# A nanobody against an IS110 family transposase

The target is an IS110 family transposase from Staphylococcus, and the sequence used here may be just one domain of it. The binder is a nanobody of 121 residues. All structures and binding outcomes here are computed predictions, not laboratory measurements.

Target sequence: MNYLGVDISKRSSVVAHYHNDQFQREFTIQNNKNGYNYLLKYLNDLDYLQIIFESTGIYSRGMTRFCRINQINYIEMNPLEAKFRT

Starting nanobody: QVQLVESGGGLVQAGGSLRLSCAASGFTVSRVNVYWYRQAPGKEREWVAAILVHSGSLRYADSVKGRFTISRDNAKNTVYLQMNSLKPEDTAVYYCNVDYVYSDGLVINYWGQGTQVTVSA

Numbering runs sequentially along each chain, without an antibody scheme. The target's site centers on a strand running from Phe23 to Gln30, with Val14 and Tyr18 on another strand. It continues through a loop at Asn32 into a helix bearing Asn34, Gly35, Tyr38 and Tyr42.

The starting nanobody meets the strands with all three CDR loops and its framework, while CDR3 also reaches the helix. Every substitution is in the nanobody, and each variant is built on and compared with the reference, the best design so far.

## The strand face and its flanks

The Asn109→Asp variant is predicted to be a far worse binder than the starting design. Asn109, in CDR3, only grazes target Arg25. An aspartate might seem a natural partner for that arginine, but the variant has no reliable modelled pose, and the light original contact does not explain the loss.

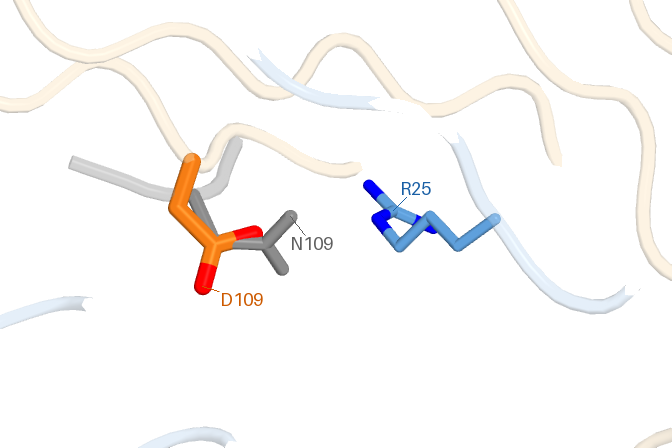
Asn109→Asp overlaid on the earlier pose beside target Arg25, with the old side chain gray, the new one orange and target residues blue. The close-ups each come from a single predicted structure, whose polar contacts are dashed; the discussion ignores those that don't recur across predictions.

Leu52→Phe/Leu106→Thr has an unfavorable predicted effect on binding. Leu52, in CDR2, rests against target Phe23 and Glu26, while Leu106, in CDR3, brushes target Asn34. The first position gains a rigid ring and the second becomes smaller and polar. No dependable pose emerges, and neither change can be singled out.

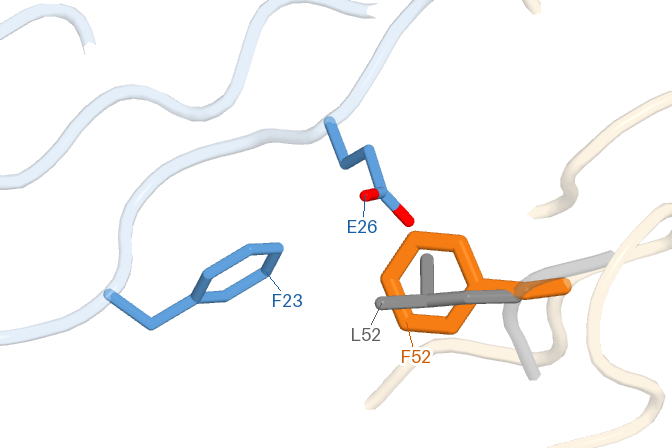
Leu52→Phe with target Phe23 and Glu26.

With Leu52→Arg/Val107→Ile, predicted affinity falls steeply. Arginine brings a charge to a position that lay against target Phe23 and Glu26, and isoleucine enlarges the CDR3 side chain resting on target Tyr38. Either might disturb a close fit, but the model cannot place this variant with confidence.

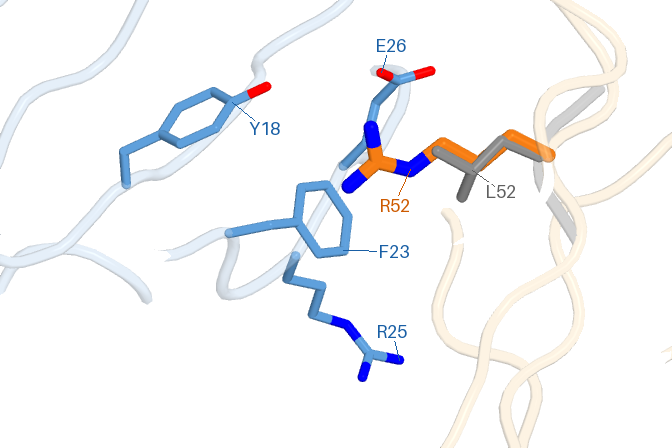
Leu52→Arg overlaid on the earlier pose, with target Tyr18, Phe23, Arg25 and Glu26.

The Tyr35→His variant is modelled as a far worse binder than the reference. Tyr35, in CDR1, lies against target Phe23 and Arg25 and hydrogen-bonds to the backbone of target Glu26. Histidine is shorter and offers less surface, which may matter in this design, although the pose is too uncertain to tell.

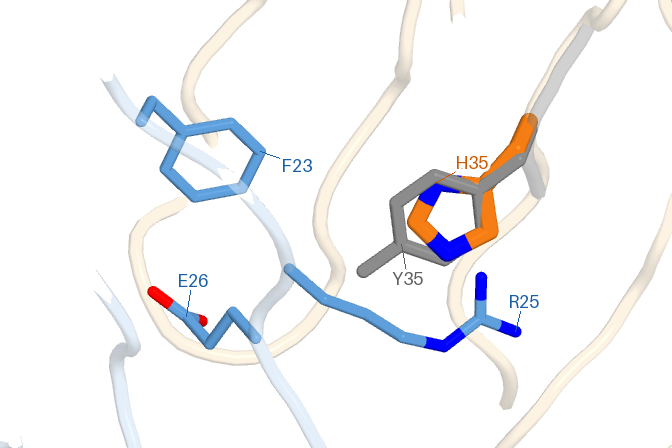
Tyr35→His overlaid on the earlier pose, with target Phe23, Arg25 and Glu26.

The computed effect of Tyr35→Arg/Val107→Gln is strongly unfavorable. A positive charge replaces the ring beside target Arg25, where repulsion is plausible, and a polar amide replaces the valine on target Tyr38. Two packing contacts are altered together, and no trustworthy pose remains to separate their effects.

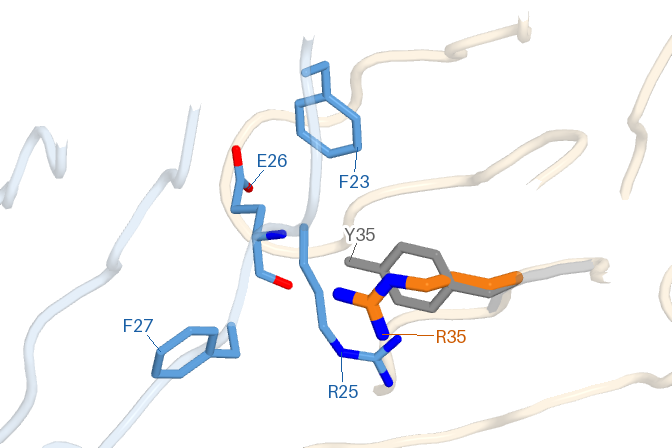
Tyr35→Arg overlaid on the earlier pose, with target Phe23, Arg25, Glu26 and Phe27.

## CDR2 and the far end of CDR3

If the nanobody carries His54→Asn/Leu106→His, its affinity is expected to fall. His54, in CDR2, hydrogen-bonds to target Asp7 and leans on target Val14. Asparagine keeps polar groups but gives up the ring, while position 106 gains a ring near target Asn34. The placement is uncertain, so the cause stays open.

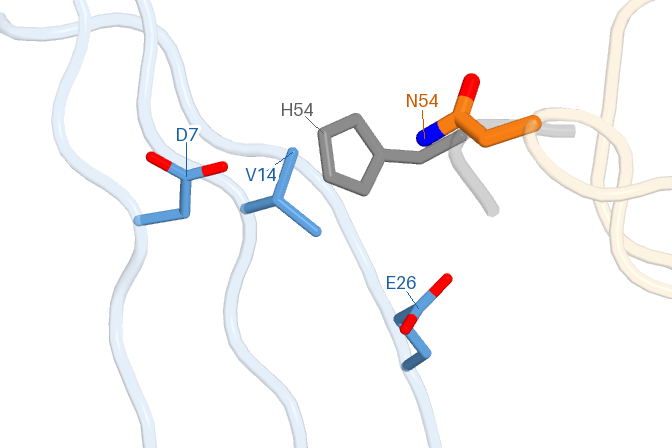
His54→Asn with target Asp7, Val14 and Glu26.

The Leu106→Val/Ile108→Arg variant is predicted to bind better and becomes the reference. Val106 sits against target Asn34, which leucine only brushed, so the compact, branched side chain may fit the start of the helix more closely. Position 108 has no lasting target contact before or after, but an indirect contribution from arginine cannot be excluded.

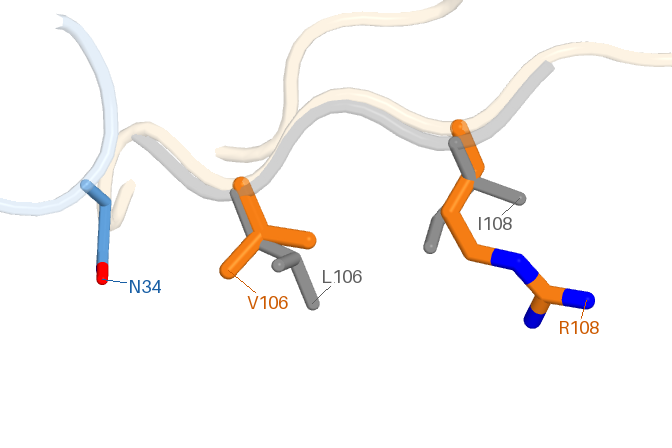
Leu106→Val/Ile108→Arg with target Asn34.

For His54→Asp, the predicted effect on binding is unfavorable. Aspartate still touches target Val14 and finds a hydrogen bond to target Thr28. However, it loses the bond to target Asp7 and brings a negative charge close to target Glu26. This acidic neighborhood probably suits another acid poorly.

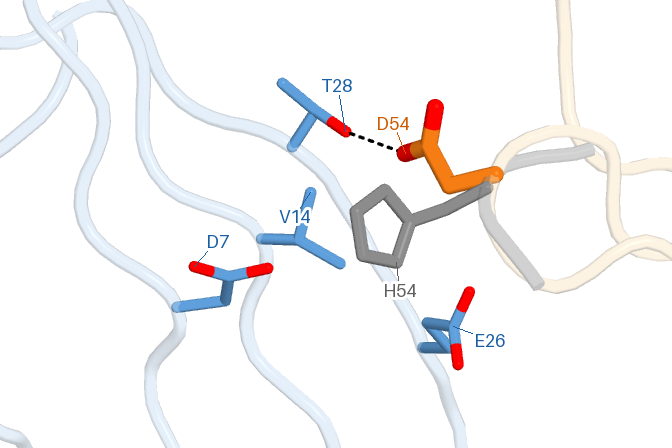
His54→Asp with target Asp7, Val14, Glu26 and Thr28.

With Leu52→Val/His54→Arg/Val101→Leu, computed affinity drops. Arg54 forms a salt bridge with target Asp7 and stays against target Val14, and Leu101 in CDR3 makes fuller contact with target Thr28 and Gln30. The shorter Val52, though, scarcely reaches target Phe23 and Glu26. That loss may outweigh the gains, but no substitution is isolated here.

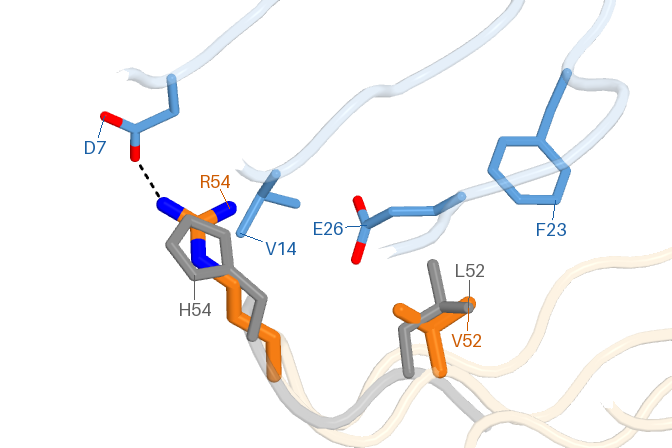
His54→Arg and Leu52→Val with target Asp7, Val14, Phe23 and Glu26.

## Hydrogen bonds along the strand and loop

The Asn33→His/Tyr35→Asn/Asn97→Asp variant is predicted to be a far worse binder. In the reference, Asn33 and Tyr35 of CDR1 both bond to the backbone of target Glu26, and Asn97 of CDR3 bonds to target Arg25. Such bonds depend on distance and angle, so changing them together may undo the fit. No credible pose is found.

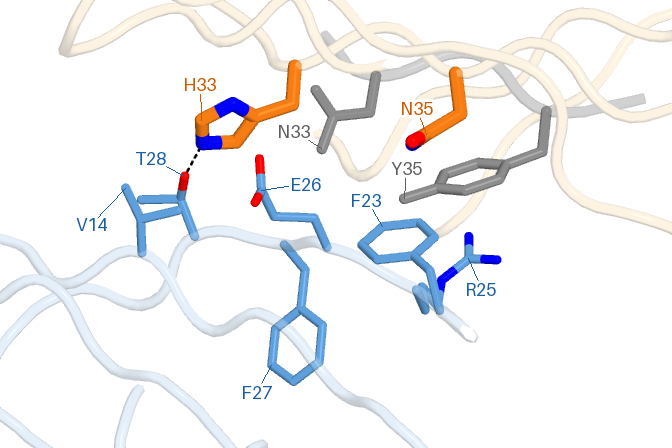
Asn33→His and Tyr35→Asn with target Val14, Phe23, Arg25, Glu26, Phe27 and Thr28.

Asn33→Ser has essentially no predicted effect on binding, and the reference keeps its asparagine. The shorter serine loses the hydrogen bond to the backbone of target Glu26 and makes only slight contact there. That bond therefore appears dispensable in this design.

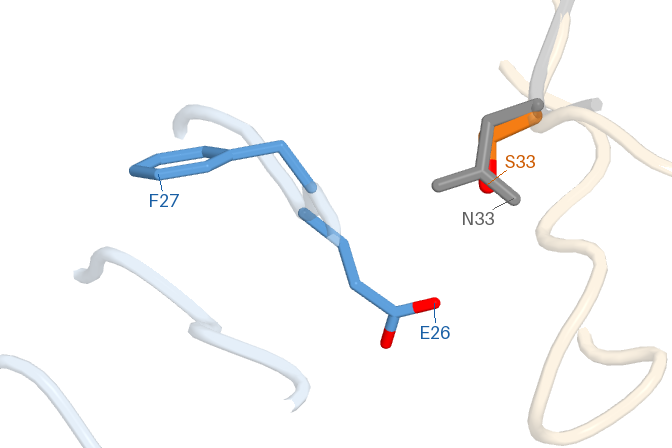
Asn33→Ser with target Glu26 and Phe27.

If the nanobody carries Leu52→Ile/Arg59→Ser/Gly105→Arg, predicted affinity falls sharply. Isoleucine reshapes the contact with target Phe23 and Glu26. Serine is probably too short to replace Arg59 of CDR2, which bonds to target Tyr18 and lies on target Phe23. Gly105 skims target Gln30, Asn32, Asn34 and Gly35, where arginine may lack room. With no reliable pose, these remain inferences.

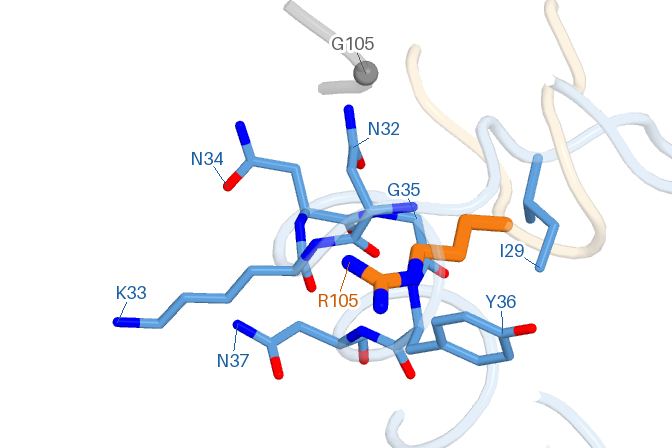
Gly105→Arg overlaid on the earlier pose, with target Ile29 and the stretch from Asn32 to Asn37.

## Around target Arg25 and Tyr38

The Tyr35→His variant, now built on Val106 and Arg108, is predicted to bind better and becomes the reference. Histidine keeps the bond to the backbone of target Glu26 and packs against target Arg25 and Glu26, leaving Phe23. Elsewhere, framework Tyr37 gains a bond to the backbone of target Gln24, framework Trp47 meets that same residue, and Asp99 in CDR3 reaches target Phe27.

The smaller ring may let the nanobody settle closer to the strand. Yet the same substitution fared far worse in the starting design, so its value seems to depend on the CDR3 background, in a way the contacts do not explain.

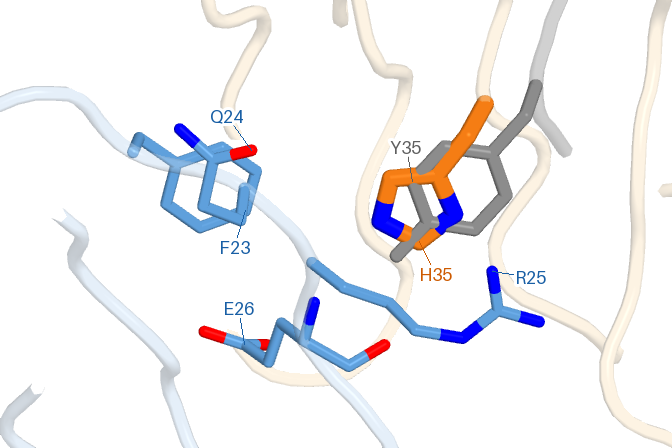
Tyr35→His with target Phe23, Gln24, Arg25 and Glu26.

The predicted effect of Val101→Thr/Asp104→Gly/Asn109→Met is favorable, and all three CDR3 substitutions enter the reference. Thr101, like valine, only grazes target Thr28 and Gln30. Gly104 keeps the backbone bonds to target Asn32 and Asn34, which need no side chain. Met109 lies against target Arg25 and Tyr42, where its long, flexible side chain offers nonpolar surface.

Nearby, the nanobody's Asp99 gains packing on target Tyr38, while its Ser103 loses a backbone bond to target Gln30. Methionine is a plausible source of the improvement, but it is not tested alone.

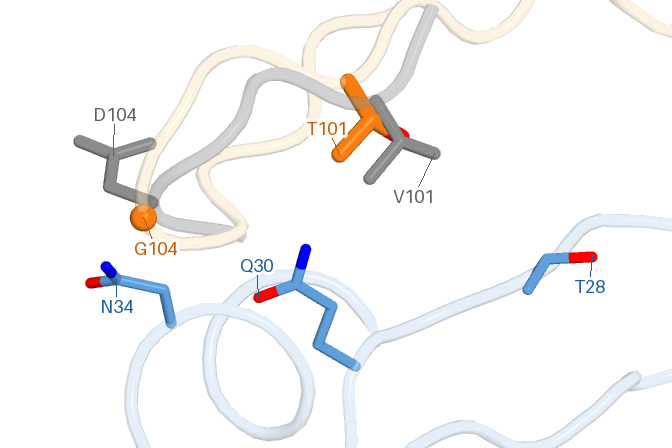
Asp104→Gly and Val101→Thr with target Thr28, Gln30 and Asn34.

With Asp99→Arg, affinity is expected to fall steeply. Asp99 forms a salt bridge with target Arg25, hydrogen-bonds to target Tyr38, and fits against that ring and target Phe27. Arginine reverses the charge and adds bulk, probably replacing attraction with repulsion and crowding. The model finds no convincing pose.

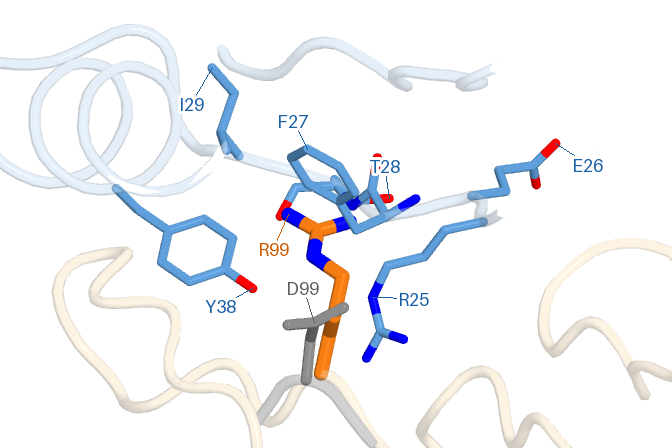
Asp99→Arg overlaid on the earlier pose, with target Arg25 through Ile29 and Tyr38.

The Val107→Leu variant is modelled as a far worse binder than the reference. Leucine still rests on target Tyr38, but the nanobody's Asp99 no longer packs there. The backbone bonds from Gly104 to target Asn32 and from Gly105 to target Gln30 also disappear, although Leu52 gains contact with target Phe23. The longer side chain may push CDR3 out of position.

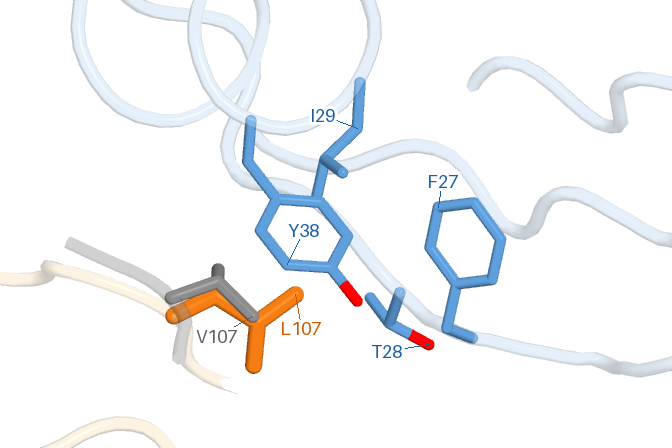
Val107→Leu with target Phe27, Thr28, Ile29 and Tyr38.

His35→Tyr/Gly104→His has a strongly unfavorable predicted effect. Tyr35 keeps its bond to the backbone of target Glu26 and, along with Leu52, regains target Phe23. However, Trp47 leaves target Gln24, Asp99 loses its packing on target Phe27 and Tyr38, and His104 bonds to target Asn34 but not Asn32. This partly undoes the contacts gained with His35, though either substitution could contribute.

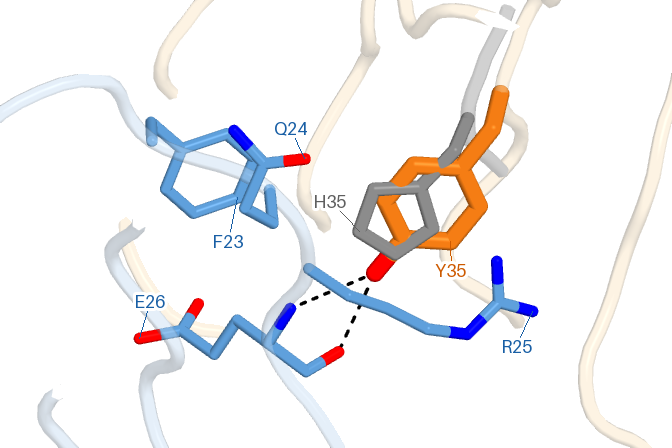
His35→Tyr with target Phe23, Gln24, Arg25 and Glu26.

## What this target wants from a binder

The best design carries Tyr35→His/Val101→Thr/Asp104→Gly/Leu106→Val/Ile108→Arg/Asn109→Met. It is predicted to bind far better than the starting nanobody, and its interface is modelled with confidence.

Final nanobody: QVQLVESGGGLVQAGGSLRLSCAASGFTVSRVNVHWYRQAPGKEREWVAAILVHSGSLRYADSVKGRFTISRDNAKNTVYLQMNSLKPEDTAVYYCNVDYTYSGGVVRMYWGQGTQVTVSA

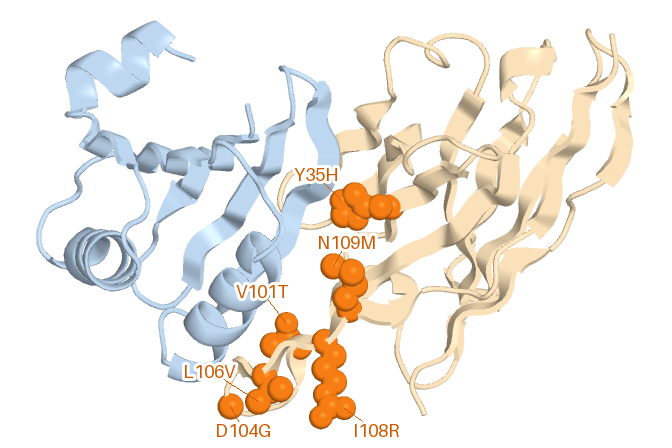
The whole final complex, with the target pale blue, the nanobody pale orange and the side chains that differ from the start as orange spheres.

The predictions favor surrounding target Arg25 with an acid at nanobody position 99, hydrogen-bonding partners at Tyr37 and Asn97, and packing from His35 and Met109. Histidine at 35 is favored only with the altered CDR3. Along the strands, the best design keeps Trp47 and Arg59 on target Phe23, Leu52 on target Glu26 and His54 on target Val14, while position 33 tolerates serine.

Toward the helix, the predictions favor compact side chains. The nanobody's Val107 sits on target Tyr38 and Val106 on target Asn34, while glycines at 104 and 105 bond through their backbones to target Gln30, Asn32 and Asn34.

The clearest things to avoid, each predicted to weaken binding on its own, are arginine at 99, aspartate at 54 or 109, and leucine at 107. Replacing Leu52 or putting large side chains at 104 or 105 also fares poorly, though that evidence comes only from combined substitutions.